# Editing a minibinder against a bacterial anti-sigma factor antagonist

The starting design was an 86-residue minibinder that set a sheet and a helix against a largely helical face of a bacterial anti-sigma factor antagonist. All structures and binding outcomes here were computed, and none was measured.

Target sequence: MSVKANVRNDEETIEIEVSGRFDFNVHREFREAYENIDQKIEHPKYIINLGGTDYMDSSALGMLLLLREYAGGNGANIAITKCREEIKEILNISNFHLLFNVESVTH

Starting binder: SMRKTNIDLTLKSGETVHTEGFFLPLEKVDENTDEGIAFVIYGKILYILEAIVDKDNNVVEIISKKELPDPDDDEIEEILEKLANQ

Here is the predicted structure of the unmutated complex.
């Protein structure tokens, strides 16, 4: 149950997929997913695909903040996609829609 | 970048505690204040605040307060400290 990272065909987008639990146990895998990928991309877009994620806690919020700082802080281009309802609720409560482009958030 | 702040946090019990928070500025309000998101860990609760913080790192206004109960141990606090360190 792991984190997978891919550079998309546009060579400007890094997609990170988290399957299962998004908690502190995947901290190293998540960090390695964005730190070890090809760094030729000057200002990559990140897509964090949570379609396979069935649990997320406050540690995951911290890991997302670490990615945001790595990716340029206020200049970071990060989308969070395919969230299930309980994951969307956590992101909404935390106001992470102000920090990330939370796609598939239905009103 | 993330900054440490001082905050008077009112708990559900009605008690007010003077503690530290971690503030991520998002937008300048004026020369001396920023608006953004503050995180406060107290007890086993992560408090998430929309806040205005002055240049002396004091929270001068809380716009909203939300709670995420039962944060995992000290992991998120360690991450917030790392982001705010120095």
């Amino acid at each position: 149950m792991s984190v997978k990272a891919n550079v998309r065909n546009d060579e400007e987008t890094i997609e990170i997929e988290v399957s299962g639990r998004f908690d502190f146990n995947v901290h190293r895998e998540f960090r390695e997913a964005y730190e070890n990928i090809d760094q030729k991309i000057e200002h990559p877009k990140y897509i964090i695909n949570l379609g396979g994620t069935d649990y997320m806690d406050s540690s995951a919020l911290g890991m997302l903040l670490l990615l945001r700082e790595y990716a340029g802080g206020n200049g970071a281009n990060i989308a969070i996609t395919k969230c299930r309802e309980e994951i969307k609720e956590i992101l909404n409560i935390s106001n992470f829609h102000l920090l990330f482009n939370v796609e598939s958030v239905t009103h | 970048s993330m900054r440490k702040t001082n905050i008077d946090l009112t708990l559900k019990s009605g008690e007010t505690v003077h503690t530290e928070g971690f503030f991520l500025p998002l937008e300048k309000v004026d020369e001396n204040t920023d608006e953004g998101i503050a995180f406060v860990i107290y007890g086993k609760i992560l408090y998430i605040l929309e806040a205005i913080v002055d240049k002396d790192n004091n929270v001068v206004e809380i716009i909203s307060k939300k709670e995420l109960p039962d944060p995992d141990d000290d992991e998120i606090e360690e991450i917030l400290e790392k982001l705010a360190n120095q």

The binder's sheet laid Leu24, Leu26, Ile37, Phe39 and Ile48 along the target's Ser94 to Leu99 stretch. Its helix presented Ile76, Ile79 and Leu83 to the target surface around Gly62, Leu65 and Leu66. Each step edited the current lead, initially this design.

## Step 1: Ile79 to Gln

Binder Ile79 rested against target Gly62 and Leu66. Changing it to Gln probably impaired binding. No reliable complex emerged, perhaps because a polar amide suited this nonpolar patch poorly.

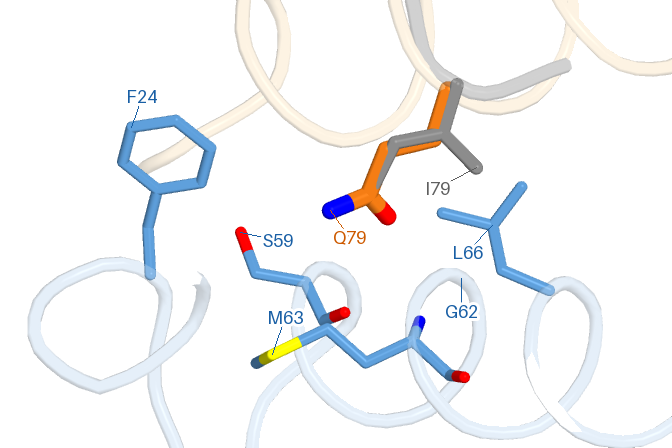
Ile79 (gray) to Gln (orange), with target Phe24, Gly62 and Leu66 in blue. Dashes in these pictures mark polar contacts in a single prediction; the text follows the consensus of the predictions, so the two can differ.

## Step 2: Phe39 to Arg, Glu75 to Arg, Ile76 to Tyr

Phe39 touched target Leu65 and Phe96, Glu75 met target Phe24, and Ile76 covered target Ser58 and Gly62. Against the target, the variant was predicted to perform far worse than the current lead. Its placement was uncertain. Burying a charge at position 39 may have contributed, though no edit was isolated.

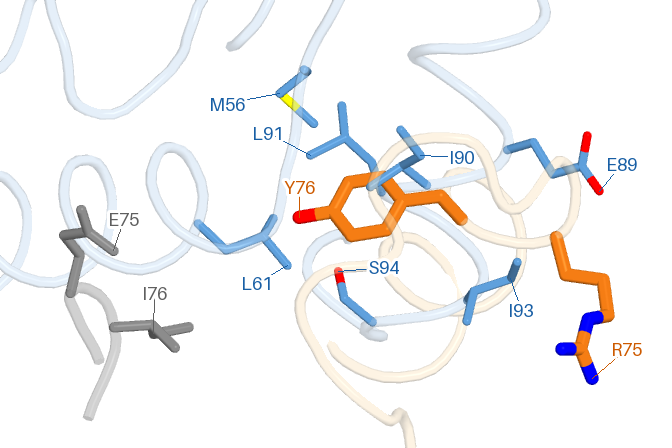
Ile76 to Tyr and Glu75 to Arg, overlaid on the earlier pose, with target Leu61, Ile90 and Ile93.

## Step 3: Leu83 to Phe

Leu83 sat against target Leu65, Leu66 and Glu69. The Phe variant was predicted to bind much worse. It found no convincing pose, suggesting that the rigid ring did not fit where leucine had.

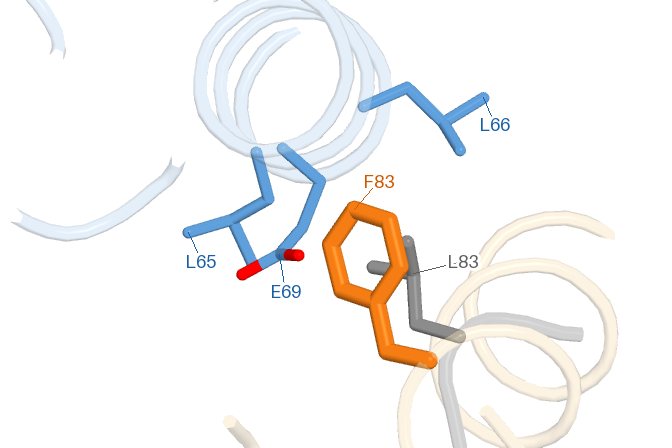
Leu83 to Phe, with target Leu65, Leu66 and Glu69.

## Step 4: Lys66 to Leu

Lys66 lay against target Ile93. Replacing it with Leu probably impaired binding severely. The modelled complex was unreliable; lysine's reach or charged tip may have mattered.

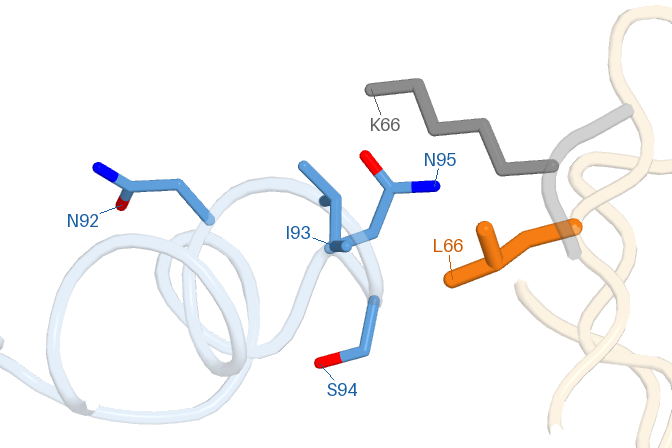
Lys66 to Leu, with target Asn92 through Asn95.

## Step 5: Ile48 to Gln, Glu75 to Phe

Ile48 contacted target Ser94, and Glu75 target Phe24. In prediction, this variant performed far below the current lead. Without a dependable pose, contacts could not explain the loss.

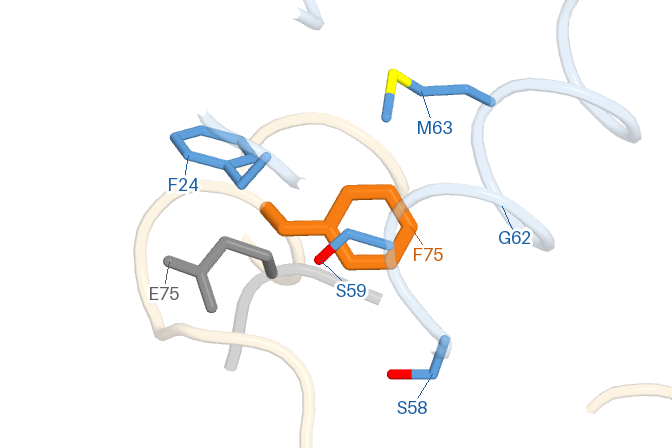
Glu75 to Phe, with target Phe24 and Ser59.

## Step 6: Asp72 to Asn

Asp72, in a binder loop, sat near the like-charged target Asp57, its backbone hydrogen-bonded to target Ser58. The Asn variant was expected to bind about as well, and was not kept. Asn72 hydrogen-bonded to target Asp57, but relieving the repulsion was apparently not enough.

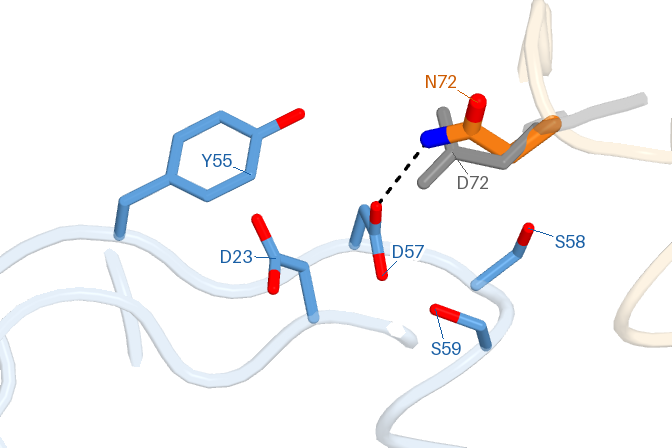
Asp72 to Asn, with target Asp57 and Ser58.

## Step 7: Glu50 to Arg, Glu67 to Lys, Lys82 to Met

All three only grazed the target: Glu50 at Asn95 and Leu98, Glu67 at Ile93, and Lys82 at Leu66. Together the edits probably weakened binding. No trustworthy pose resulted, and those marginal contacts offered no explanation.

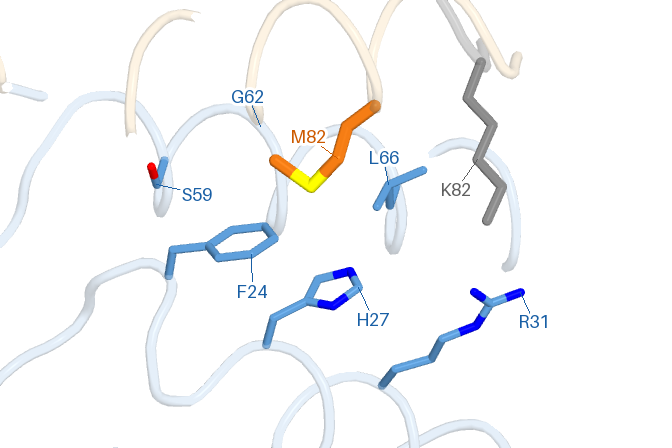
Lys82 to Met, overlaid on the earlier pose, with target Phe24, His27 and Leu66.

## Step 8: Ile76 to Phe

Ile76 faced target Ser58 and Gly62 from the binder's helix. Against the target, the Phe variant was predicted to perform better, and it became the current lead. The ring retained both contacts and reached target Leu61 and Leu65, while binder Ile48 gained target Asn95. Glycine has no side chain, so Gly62 likely left a hollow that the larger ring filled more completely.

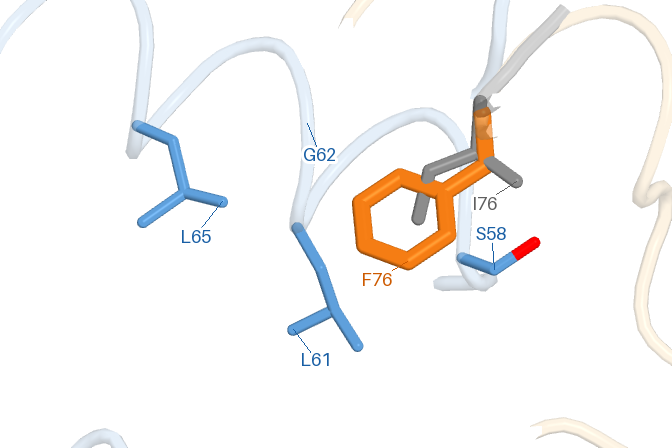
Ile76 to Phe, with target Ser58, Leu61, Gly62 and Leu65.

## Step 9: Lys66 to Ile

Lys66 had leaned on target Ile93 in the starting design. The Ile variant was computed to bind far worse. As with Leu, no secure pose appeared, again suggesting that a shorter, branched hydrocarbon could not replace lysine.

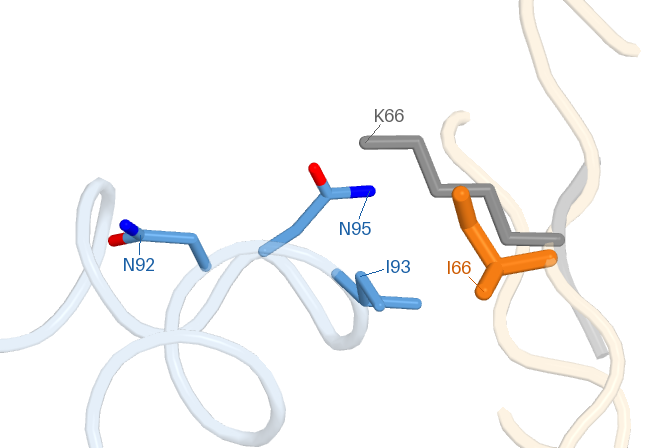
Lys66 to Ile, with target Asn92, Ile93 and Asn95.

## Step 10: Phe39 to Met, Leu68 to Thr, Leu83 to Phe

Phe39 met target Leu65 and Phe96, Leu68 target Ile93, and Leu83 target Leu65, Leu66 and Glu69. These edits probably harmed binding greatly. The pose was unresolved. Phe83 had already fared badly alone and might account for the loss.

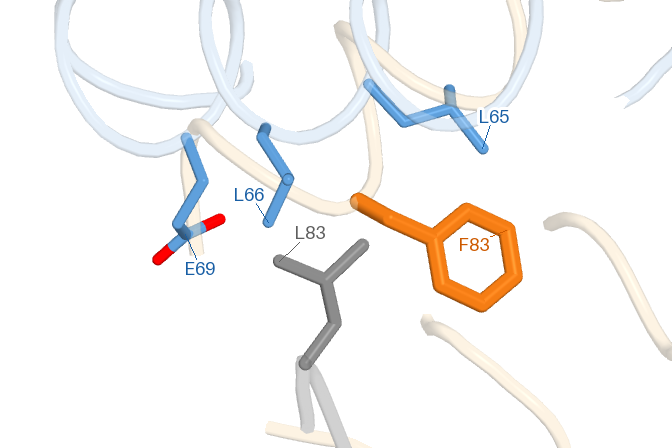
Leu83 to Phe, overlaid on the earlier pose, with target Leu65, Leu66 and Glu69.

## Step 11: Asp72 to Ala, Asp73 to Val

Asp72 remained close to target Asp57, while Asp73 had no consistent target contact. The variant's predicted performance was far better than the current lead's, and both edits were carried forward.

Ala72 nestled against target Asp57 and Ser59, and both new residues made backbone hydrogen bonds to target Ser58. Binder Asp70 also settled against target Asp57 and Ser58, bonding to the latter's backbone. Shedding two negative charges plausibly let the loop approach this acidic spot, though neither edit could be credited alone.

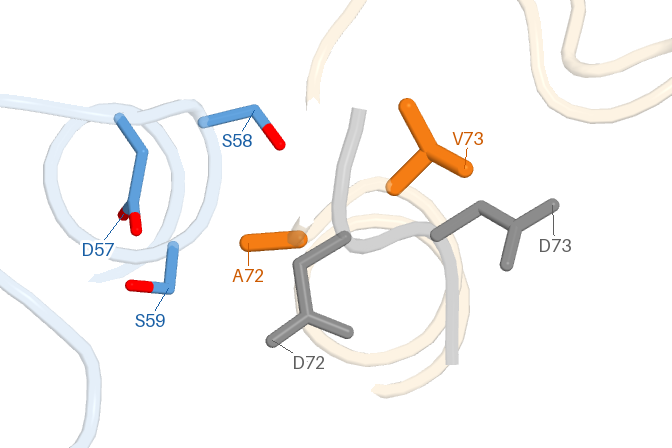
Asp72 to Ala and Asp73 to Val, with target Asp57, Ser58 and Ser59.

## Step 12: Asp70 to Glu, Ala72 to Glu, Val73 to Phe

All three residues hydrogen-bonded to target Ser58, and the first two also touched target Asp57. The variant was predicted to bind much more weakly. Glu70 kept one bond to Ser58 and Phe73 touched it, but Glu72 hardly reached it, and the bonds involving backbone disappeared. Added bulk and restored charge may have pushed the loop away.

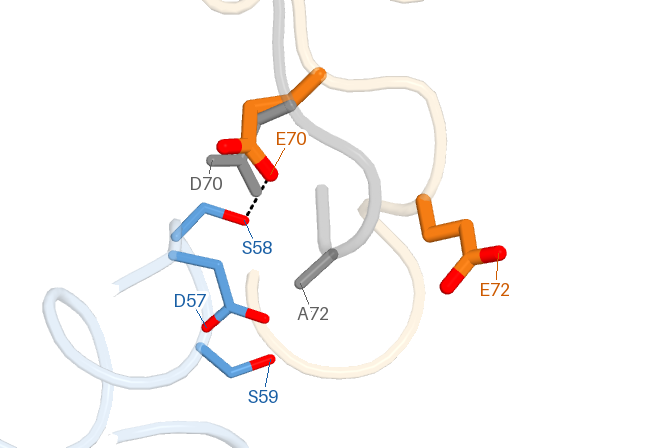
Asp70 to Glu and Ala72 to Glu, with target Asp57, Ser58 and Ser59.

## Step 13: Asp70 to Asn, Ala72 to Leu, Ile79 to Leu

Asp70 and Ala72 held target Asp57 through Ser59, and Ile79 met target Gly62 and Leu66. The combination probably weakened binding sharply. Leu79 preserved its contacts, but Asn70 lost the bond to the target backbone, Leu72 only brushed the surface, and binder Val73 lost its hydrogen bond. The damage therefore seemed to center on the loop.

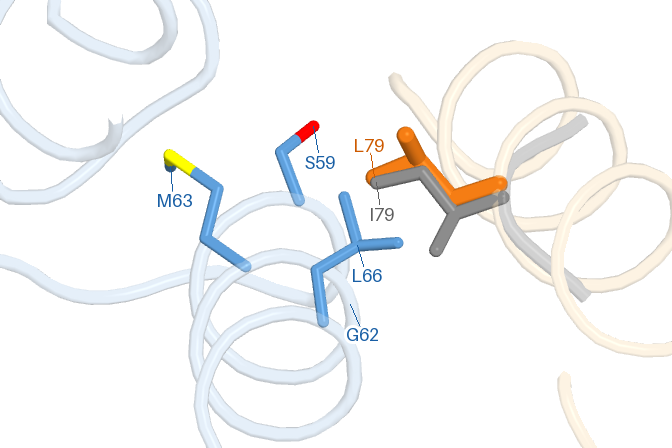
Ile79 to Leu, with target Gly62 and Leu66.

## Step 14: Leu24 to Phe, Asp70 to Glu

Leu24 rested on target Leu99, and Asp70 bonded to target Ser58. Against the target, the modelled variant performed far worse than the current lead. Phe24 met target Leu65 and Glu69 instead, while Glu70 lost the Ser58 bonds, suggesting that the binder had shifted.

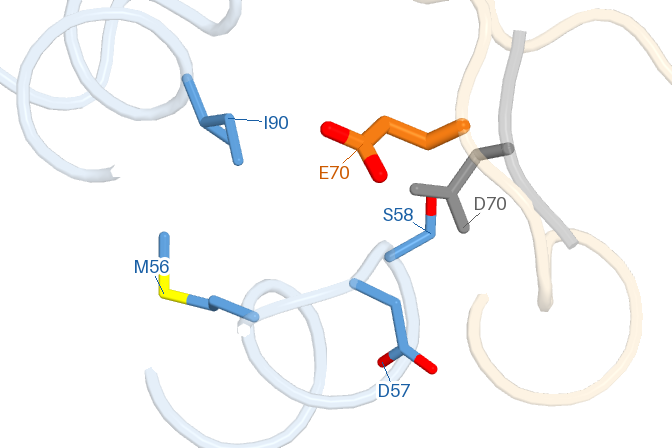
Asp70 to Glu, with target Asp57, Ser58 and Ile90.

## Step 15: Leu68 to Glu, Pro71 to Asp, Glu75 to Leu

Leu68 contacted target Ile93, Pro71 skimmed target Tyr55, and Glu75 met target Phe24. This variant was expected to bind far worse. Leu75 added target Ser59, but Glu68 lost Ile93, Asp71 found no lasting partner, and binder Val73 lost its hydrogen bond. The new acids may have disturbed both the nonpolar packing and the loop.

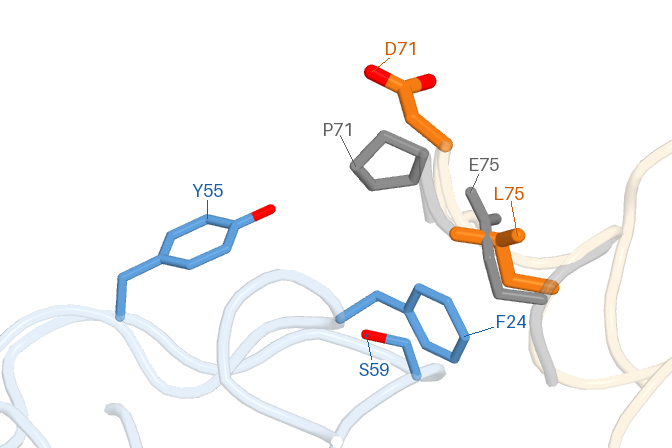
Glu75 to Leu and Pro71 to Asp, with target Phe24, Tyr55 and Ser59.

## Step 16: Leu68 to Asp, Phe76 to His, Leu80 to Asn

Leu68 touched target Ile93, Phe76 covered the patch around target Gly62, and Leu80 grazed target Leu65. The edits probably impaired binding heavily. No credible pose remained, plausibly because three hydrophobic side chains had turned polar together.

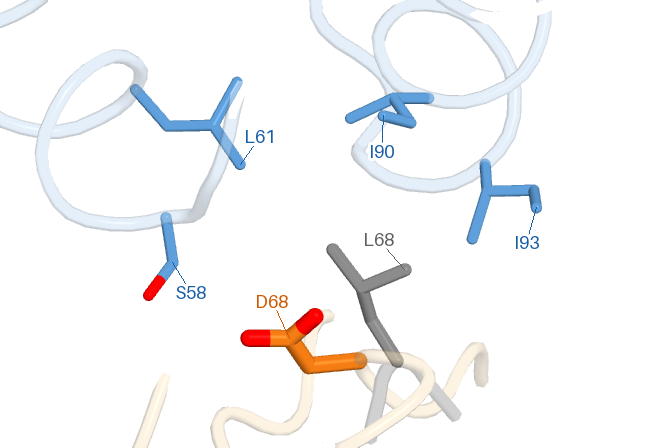
Leu68 to Asp, overlaid on the earlier pose, with target Leu61, Ile90 and Ile93.

## Step 17: Ile48 to Ser, Glu50 to Lys, Ile79 to Val

Ile48 lay on target Ser94 and Asn95, Glu50 on target Leu98, and Ile79 on target Gly62 and Leu66. The variant was predicted to outperform the current lead, and replaced it.

Ser48 hydrogen-bonded to target Asn95 and the backbone of target Ser94, while Lys50 and Val79 kept their predecessors' partners. Binder Phe76 gained target Phe96 and Glu75 gained target Ser59, although Leu83 lost target Leu66. A hydroxyl may have suited its polar neighbors, and the smaller valine may have let the helix settle, but these effects were not separated.

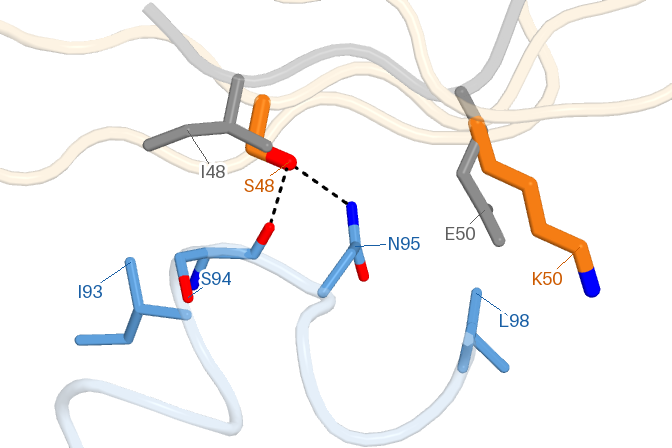
Ile48 to Ser and Glu50 to Lys, with target Ser94, Asn95 and Leu98.

## Step 18: Leu24 to Met, Ile37 to Ser

Leu24 touched target Leu99, and Ile37 spanned target Asn95, Leu98 and Leu99. The variant was predicted to bind about as well, so the current lead stayed. Met24 retained Leu99, Ser37 made only glancing contact, and binder Ser48 lost its hydrogen bonds. New packing of binder Leu26 against target Leu98 may have compensated.

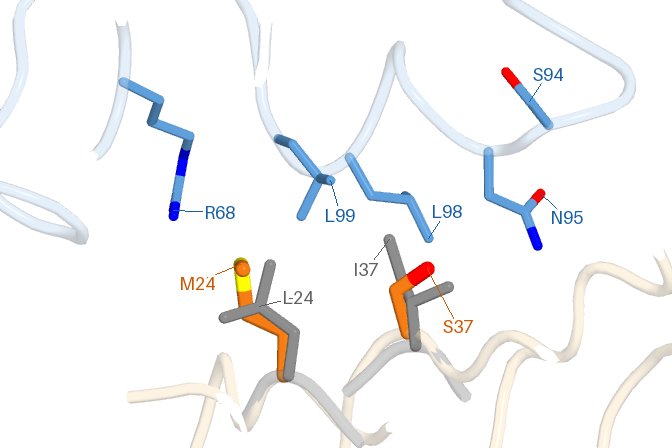
Ile37 to Ser and Leu24 to Met, with target Asn95, Leu98 and Leu99.

## The resulting design

The step 17 variant ranked highest, with a confidently modelled interface and far better predicted binding than the start. It carried Ser48, Lys50, Ala72, Val73, Phe76 and Val79.

Final binder: SMRKTNIDLTLKSGETVHTEGFFLPLEKVDENTDEGIAFVIYGKILYSLKAIVDKDNNVVEIISKKELPDPAVDEFEEVLEKLANQ

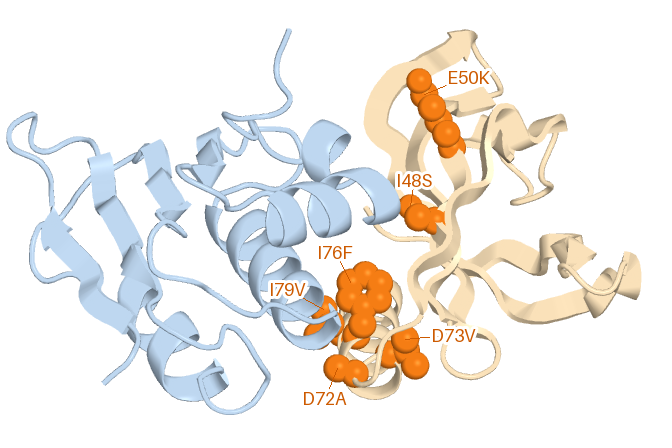
The final complex, with the target pale blue, the binder pale orange and the changed side chains as orange spheres.

## What this target wants

On the binder's helix, the predictions favored nonpolar residues sized to the surface around target Gly62 and Leu65: Phe at 76, Val or Ile at 79, and Leu at 83. Near target Asp57 and Ser58, they favored Asp70 with uncharged Ala72 and Val73, an arrangement rich in backbone hydrogen bonds.

In the sheet, the favored design kept hydrophobic Phe39 and Leu68, along with Lys66, which bonded to the backbone of target Asn92. Ser suited position 48, though its hydrogen bonds appeared dispensable.

The clearest predicted liabilities, each tested alone, were Gln79, Phe83, and Leu or Ile at 66. Combined edits argued more tentatively against Glu70, bulky residues at 72 and polar residues at 68.